Substitutions in a nanobody against a cyanobacterial DUF928 protein

This site on a DUF928 domain-containing protein from Cyanobacteriota mixes two kinds of chemistry. Aromatic, aliphatic and proline side chains lie among arginines and glutamates, across helices, strands and loops. A binder has to cover nonpolar surface without burying a charge that lacks a partner.

Target sequence: MFRFNQILSKFLLTIILITSLPTRLEATENRGHNNSSLPKSTKIKDLAKSWQELLNNLFNNKDKDNPPPGTPGNGIARGNICPITPFSKHNTTEIWTNRPLFVWRGILGKIGVKLANSQDLLWSQTVDETDNRFPYTGPALTPGKNYEWVIFISQNGNNPAMKIPFKVIDNQERSQIRLDLIILGIQLQEKGTTSEEFTLEIAKYFAEKELWNDVLQQIYSIENPSEDLQNIIPEISTELCSG

Starting nanobody: QVQLVESGGGLVQAGGSLRLSCAASGNISSRGVMGWYRQTPGSQRELVATIYRKGGRYAGNTNYVDSVKGRFTISGDNAKNTVYLQMSSLKPEDTAVYYCNLAHIGGLYFGDYDYWGQGTQVTVSS

Every structure and every effect on binding described here comes from computational prediction, and none is measured. Numbering runs sequentially along each chain and follows no antibody scheme. Residues belong to the binder unless labelled as the target's. Each variant is built on and compared with the incumbent, the best design so far.

Variant 1. S29L in CDR1 and G111D in CDR3 are together predicted to stabilize the complex. Neither new side chain makes a steady contact, and the glycine only grazed target R99. The binder shifts, so that I105 packs against target R99, Y113 hydrogen-bonds to target R178, and R31 leaves the like charge of target R133, while L47 loses target P139. The gain may come from this repositioning, but neither substitution can be credited alone. Both are carried forward.

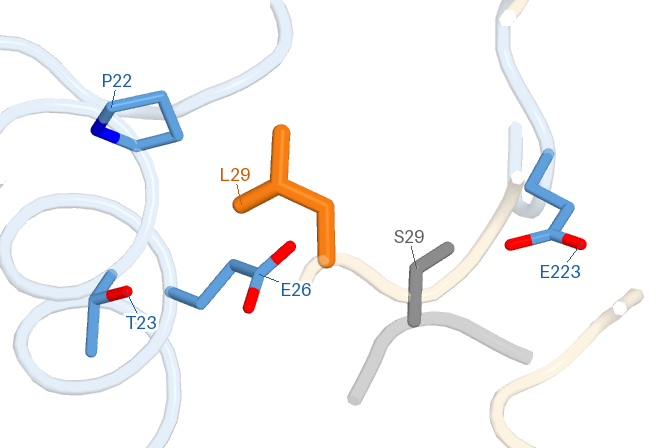
S29L, with the old side chain in gray, the new one in orange, and target P22, T23, E26 and E223 in blue. Each close-up shows one of several predicted models, with close polar atoms joined by dashes; the text follows the consensus of the predictions, so the two can differ.

Variant 2. L108V in CDR3 is expected to enhance affinity. The leucine only brushes target F198 and Q218, and the valine has no steady contact. In the shifted pose, framework L47 regains target P139, so a shorter side chain may let the rest of the binder seat better. This variant becomes the incumbent.

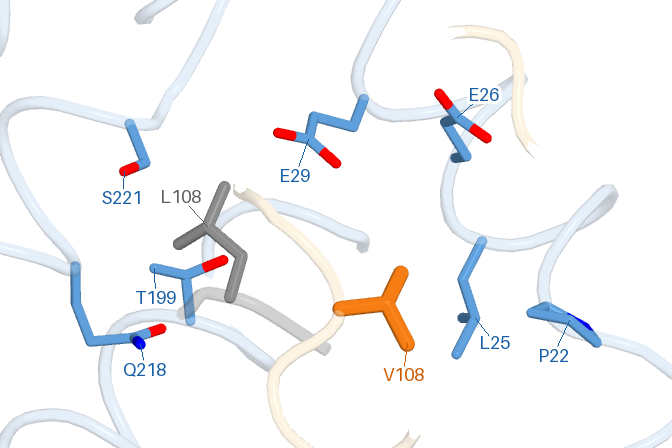
L108V near target P22, L25, Q218 and S221.

Variant 3. N27F in CDR1 is computed to be neutral. Neither asparagine nor phenylalanine holds a contact, so the ring buys no packing, although the pose moves and D112 meets target W96. The incumbent stays.

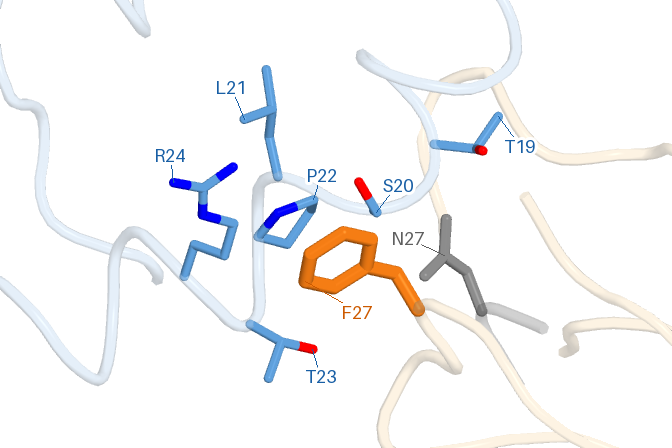
N27F near target residues T19 through R24.

Variant 4. Y52L in CDR2 is computed to be favorable. Tyrosine rests on target P135 alone, whereas leucine reaches target F134, P135 and T137, a largely nonpolar patch that plausibly suits its branched side chain. The binder also shifts, with D112 gaining target W96 and Y113 losing its packing on target R178. The leucine joins the incumbent.

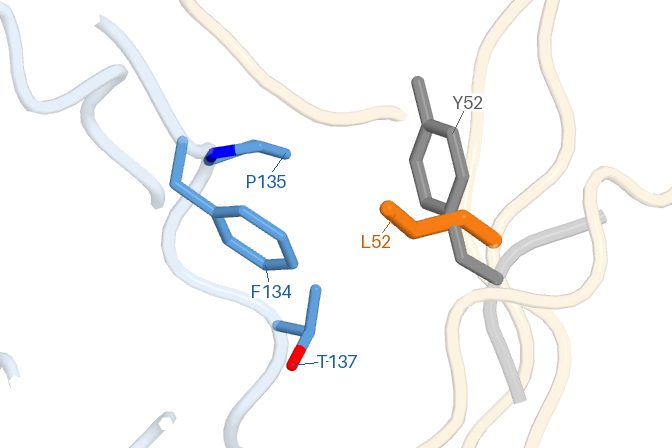
Y52L with target F134, P135 and T137.

Variant 5. L52Y in CDR2 with I105V in CDR3 is expected neither to help nor to hurt. The restored tyrosine now reaches the same three residues as leucine, and valine keeps isoleucine's contacts with target R99 and P135. Elsewhere, G107 gains a backbone hydrogen bond to target R99, Y109 gains target F206, and R31 stops packing on target E223. Leucine's earlier advantage may therefore depend on the pose or on position 105. Neither substitution is kept.

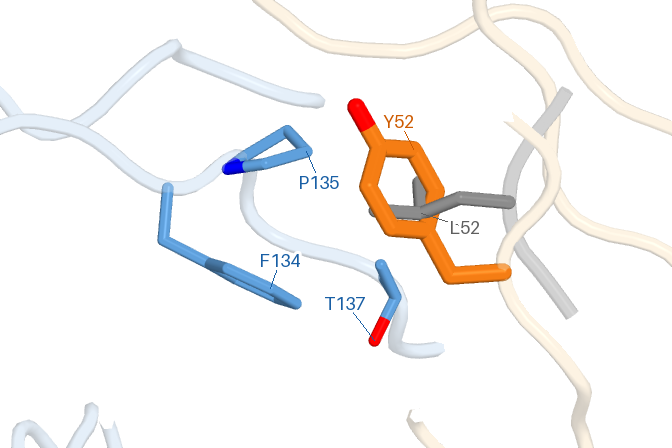
L52Y with target F134, P135 and T137.

Variant 6. R31F in CDR1 with N101D in CDR3 is predicted to destabilize the complex severely. Arginine forms a salt bridge with target E223 and a hydrogen bond to the backbone of target S221. Phenylalanine loses both and lies against target L101, R133 and P135, with a backbone hydrogen bond to target E223. Position 101 gives up a glancing contact with target R99. As the binder moves, Y37 and N63 lose their framework contacts, and new packing elsewhere evidently fails to compensate. The lost charge pair is a plausible cause, but N101D may contribute. Both are discarded.

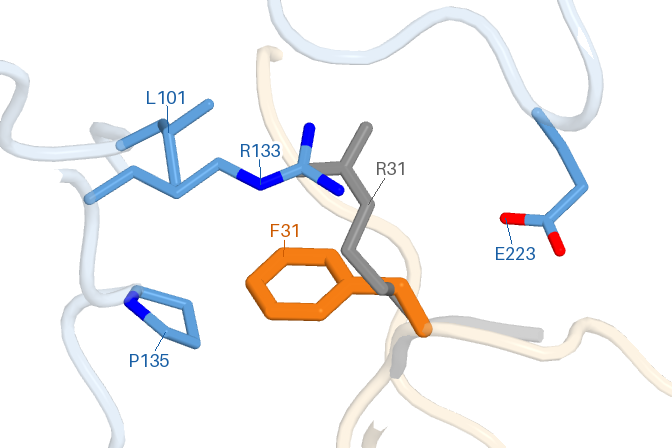
R31F, with the old binder laid onto the new pose, among target L101, R133, P135 and E223.

Variant 7. For F110S in CDR3, predicted affinity is about the same. Phenylalanine covers target I18, P22, L181, G185, F198 and I202, while serine holds no steady contact in the shifted pose. The contacts do not explain why losing so much packing costs so little. The incumbent keeps F110.

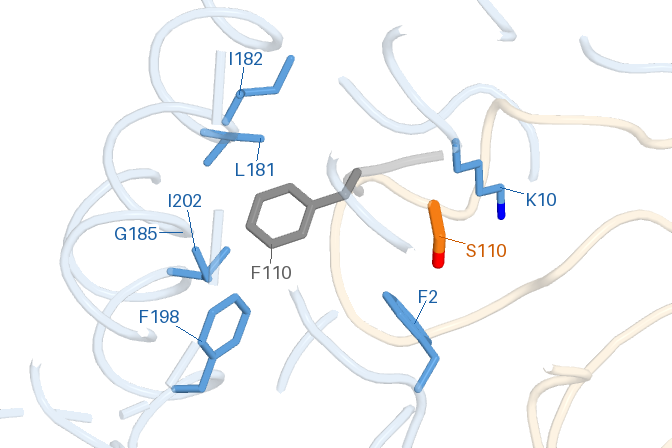
F110S near target L181, I182, G185, F198 and I202.

Variant 8. Y113I in CDR3 is computed to have little effect. Tyrosine packs against target L12, and isoleucine finds no steady partner as the pose shifts. That contact appears dispensable, and the incumbent stands.

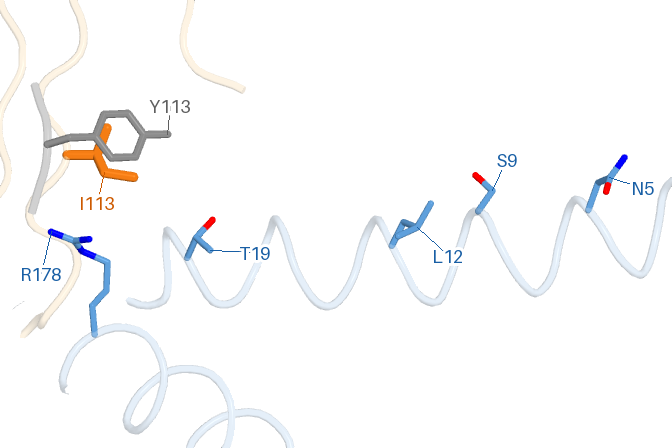
Y113I near target N5, S9, L12 and R178.

Variant 9. G55N in CDR2 with Y109F in CDR3 leaves predicted stability essentially unchanged. Position 55 only skims target E223 with either residue. The phenylalanine retains tyrosine's packing on target W96, F198 and I202 and adds target L181, a similar nonpolar fit. Neither substitution is adopted.

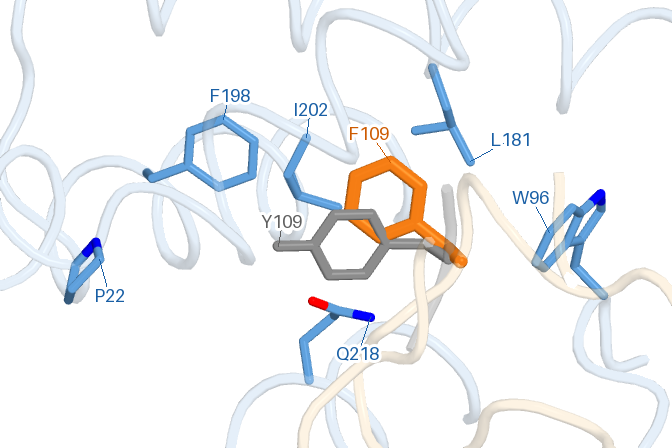
Y109F with target W96, L181, F198 and I202.

Variant 10. Y109F alone is also computed to be neutral. The ring keeps target W96 and I202 and trades target F198 for L181. No hydrogen bond is lost with the hydroxyl, which may explain the tolerance. Y109 remains.

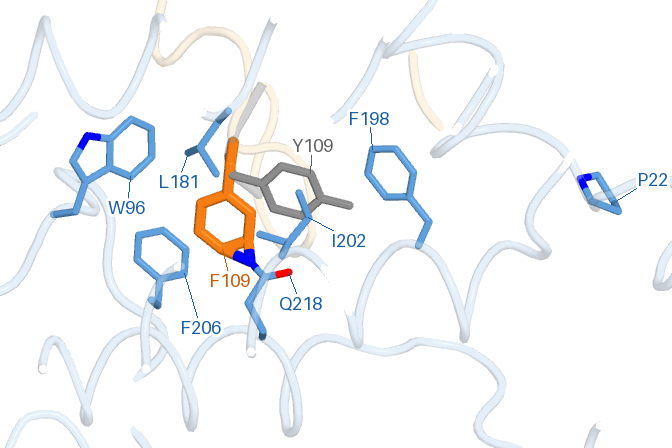
Y109F among target W96, L181, F198, I202 and F206.

Variant 11. K54S in CDR2 is not expected to change affinity appreciably. Both side chains are only at the edge of contact with target E223, so the lysine has no salt bridge to lose. D112 slips off target W96, as it does in several neutral variants, suggesting that this packing matters little. The incumbent is unchanged.

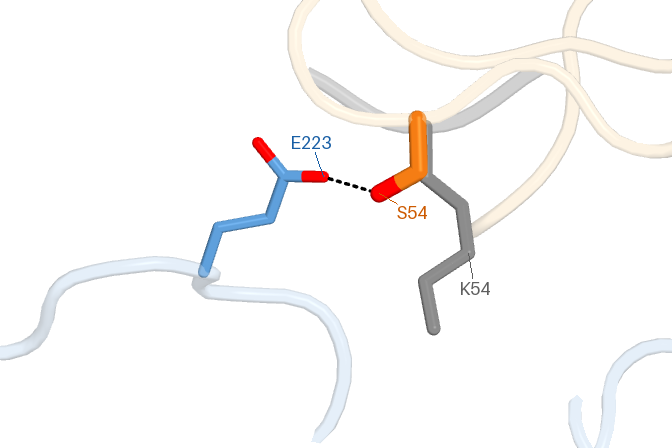
K54S beside target E223.

Variant 12. D112T with D114Q, both in CDR3, is expected to hurt greatly. In the incumbent, D112 forms salt bridges with target R174 and R178 and a backbone hydrogen bond with target N98, while D114 pairs with target R99. The variant yields no reliable binding geometry, so its contacts cannot be read. Removing two carboxylates opposite three arginines is the likely cause, though their shares cannot be separated here. Both aspartates stay.

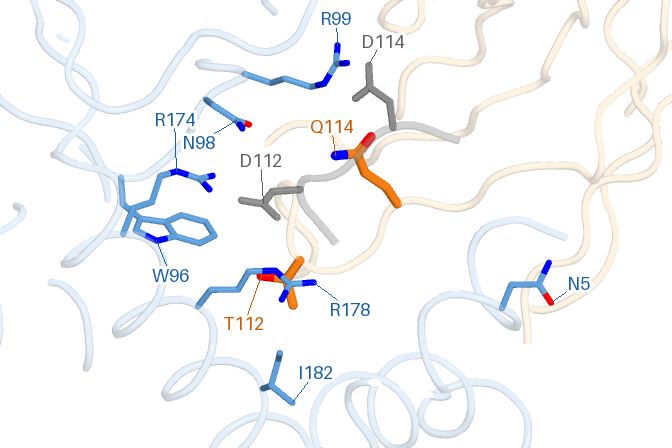
D112T and D114Q with target N98, R99, R174 and R178.

Variant 13. With G107D in CDR3, no real change in stability is predicted. Glycine's backbone hydrogen bond to target Q218 gives way to a marginal contact with target S221 as the binder shifts. That bond seems expendable, and the carboxylate finds no charged partner. The substitution is dropped.

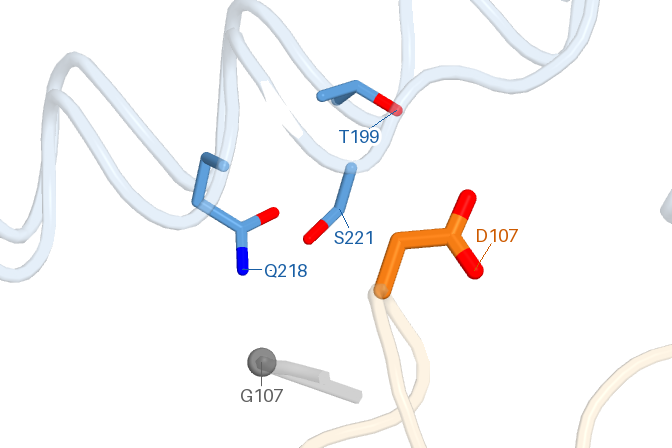
G107D, with the old binder laid onto the new pose, near target T199, Q218 and S221.

Variant 14. Y109N in CDR3 is expected to make little difference. The pose shifts and the asparagine holds none of tyrosine's contacts with target W96, F198 and I202. Even the ring appears optional, for reasons the contacts do not reveal. The incumbent holds.

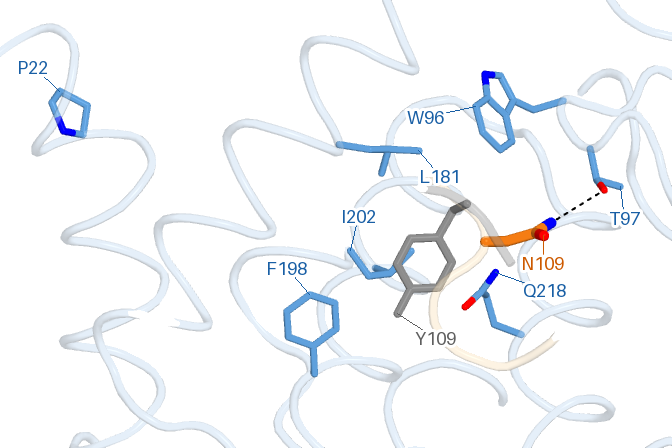
Y109N near target W96, L181, F198 and I202.

Variant 15. F110W in CDR3 is computed to be neither favorable nor unfavorable. In a shifted pose, the larger ring retains only target F198 from phenylalanine's broad patch. Together with the serine result, this suggests that the prediction is insensitive to packing at 110. Tryptophan is not kept.

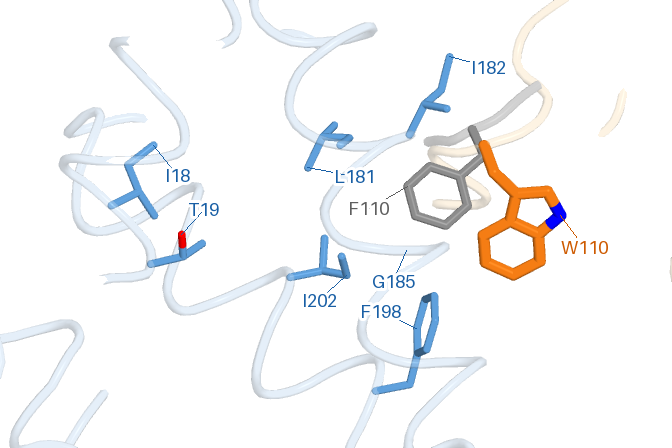
F110W near target I18, L181, F198 and I202.

Variant 16. S30R in CDR1 leaves expected affinity about level. Serine hydrogen-bonds to target E26, whereas arginine packs against it and forms a salt bridge with target E223. Y113 also gains packing on target R178. The new charge pair may merely offset the lost hydrogen bond, particularly as R31 already engages target E223 in the incumbent. S30 stays.

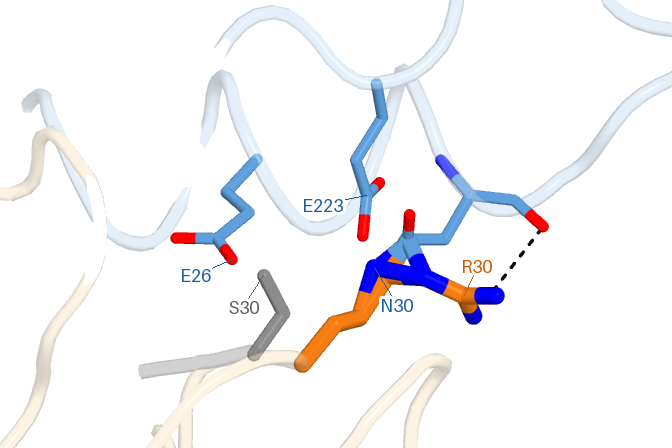
S30R with target E26, N30 and E223.

Variant 17. D112L in CDR3 is predicted to destabilize the complex strongly. Leucine packs on target R178 but loses both salt bridges, the backbone hydrogen bond to target N98, and the contact with target W96. Because leucine resembles aspartate in shape, the missing charge is the likely reason. Changing 112 alone is thus enough for a large predicted loss, and the variant is rejected.

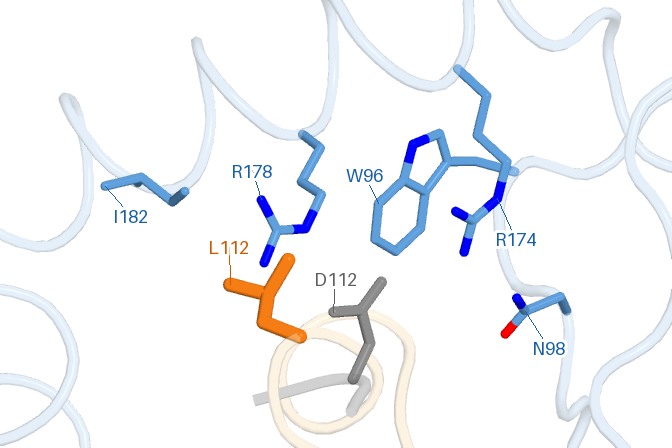
D112L with target W96, N98, R174 and R178.

The best design is variant 4, which carries S29L, Y52L, L108V and G111D. It is predicted to form a far more stable complex than the starting nanobody, with a confidently modelled interface.

Final sequence: QVQLVESGGGLVQAGGSLRLSCAASGNILSRGVMGWYRQTPGSQRELVATILRKGGRYAGNTNYVDSVKGRFTISGDNAKNTVYLQMSSLKPEDTAVYYCNLAHIGGVYFDDYDYWGQGTQVTVSS

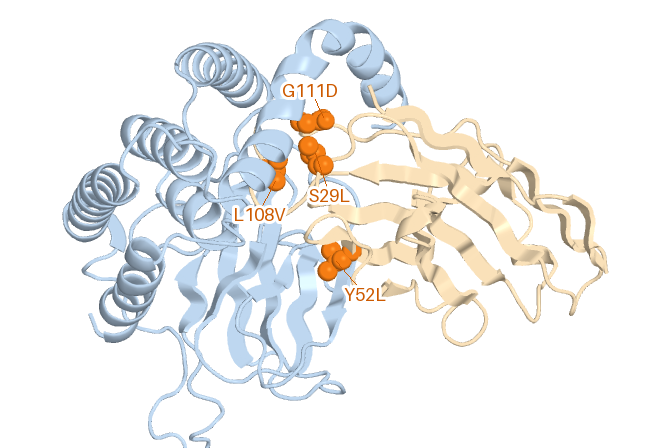
The final complex, with the target in pale blue, the binder in pale orange, and side chains that differ from the start as orange spheres.

For this target, the predictions most clearly favor a carboxylate at binder position 112, facing the helical arginines R174 and R178 of the target. They also support keeping D114 opposite target R99 and R31 opposite target E223, although each is changed only alongside another substitution. Position 52 favors nonpolar packing on target F134, P135 and T137, with leucine preferred in the single substitution and tyrosine comparable when paired with V105. At 108, valine is favored over leucine. L29 and D111 are favored as a pair, despite making no steady contacts.

Y109 and F110 cover much of the target's hydrophobic surface, yet either can become small and polar with little predicted cost, which does not show that both could. Added bulk at 27 or 110 and an extra arginine at 30 bring no computed gain. The changes to avoid are neutralizing D112 and combining R31F with N101D.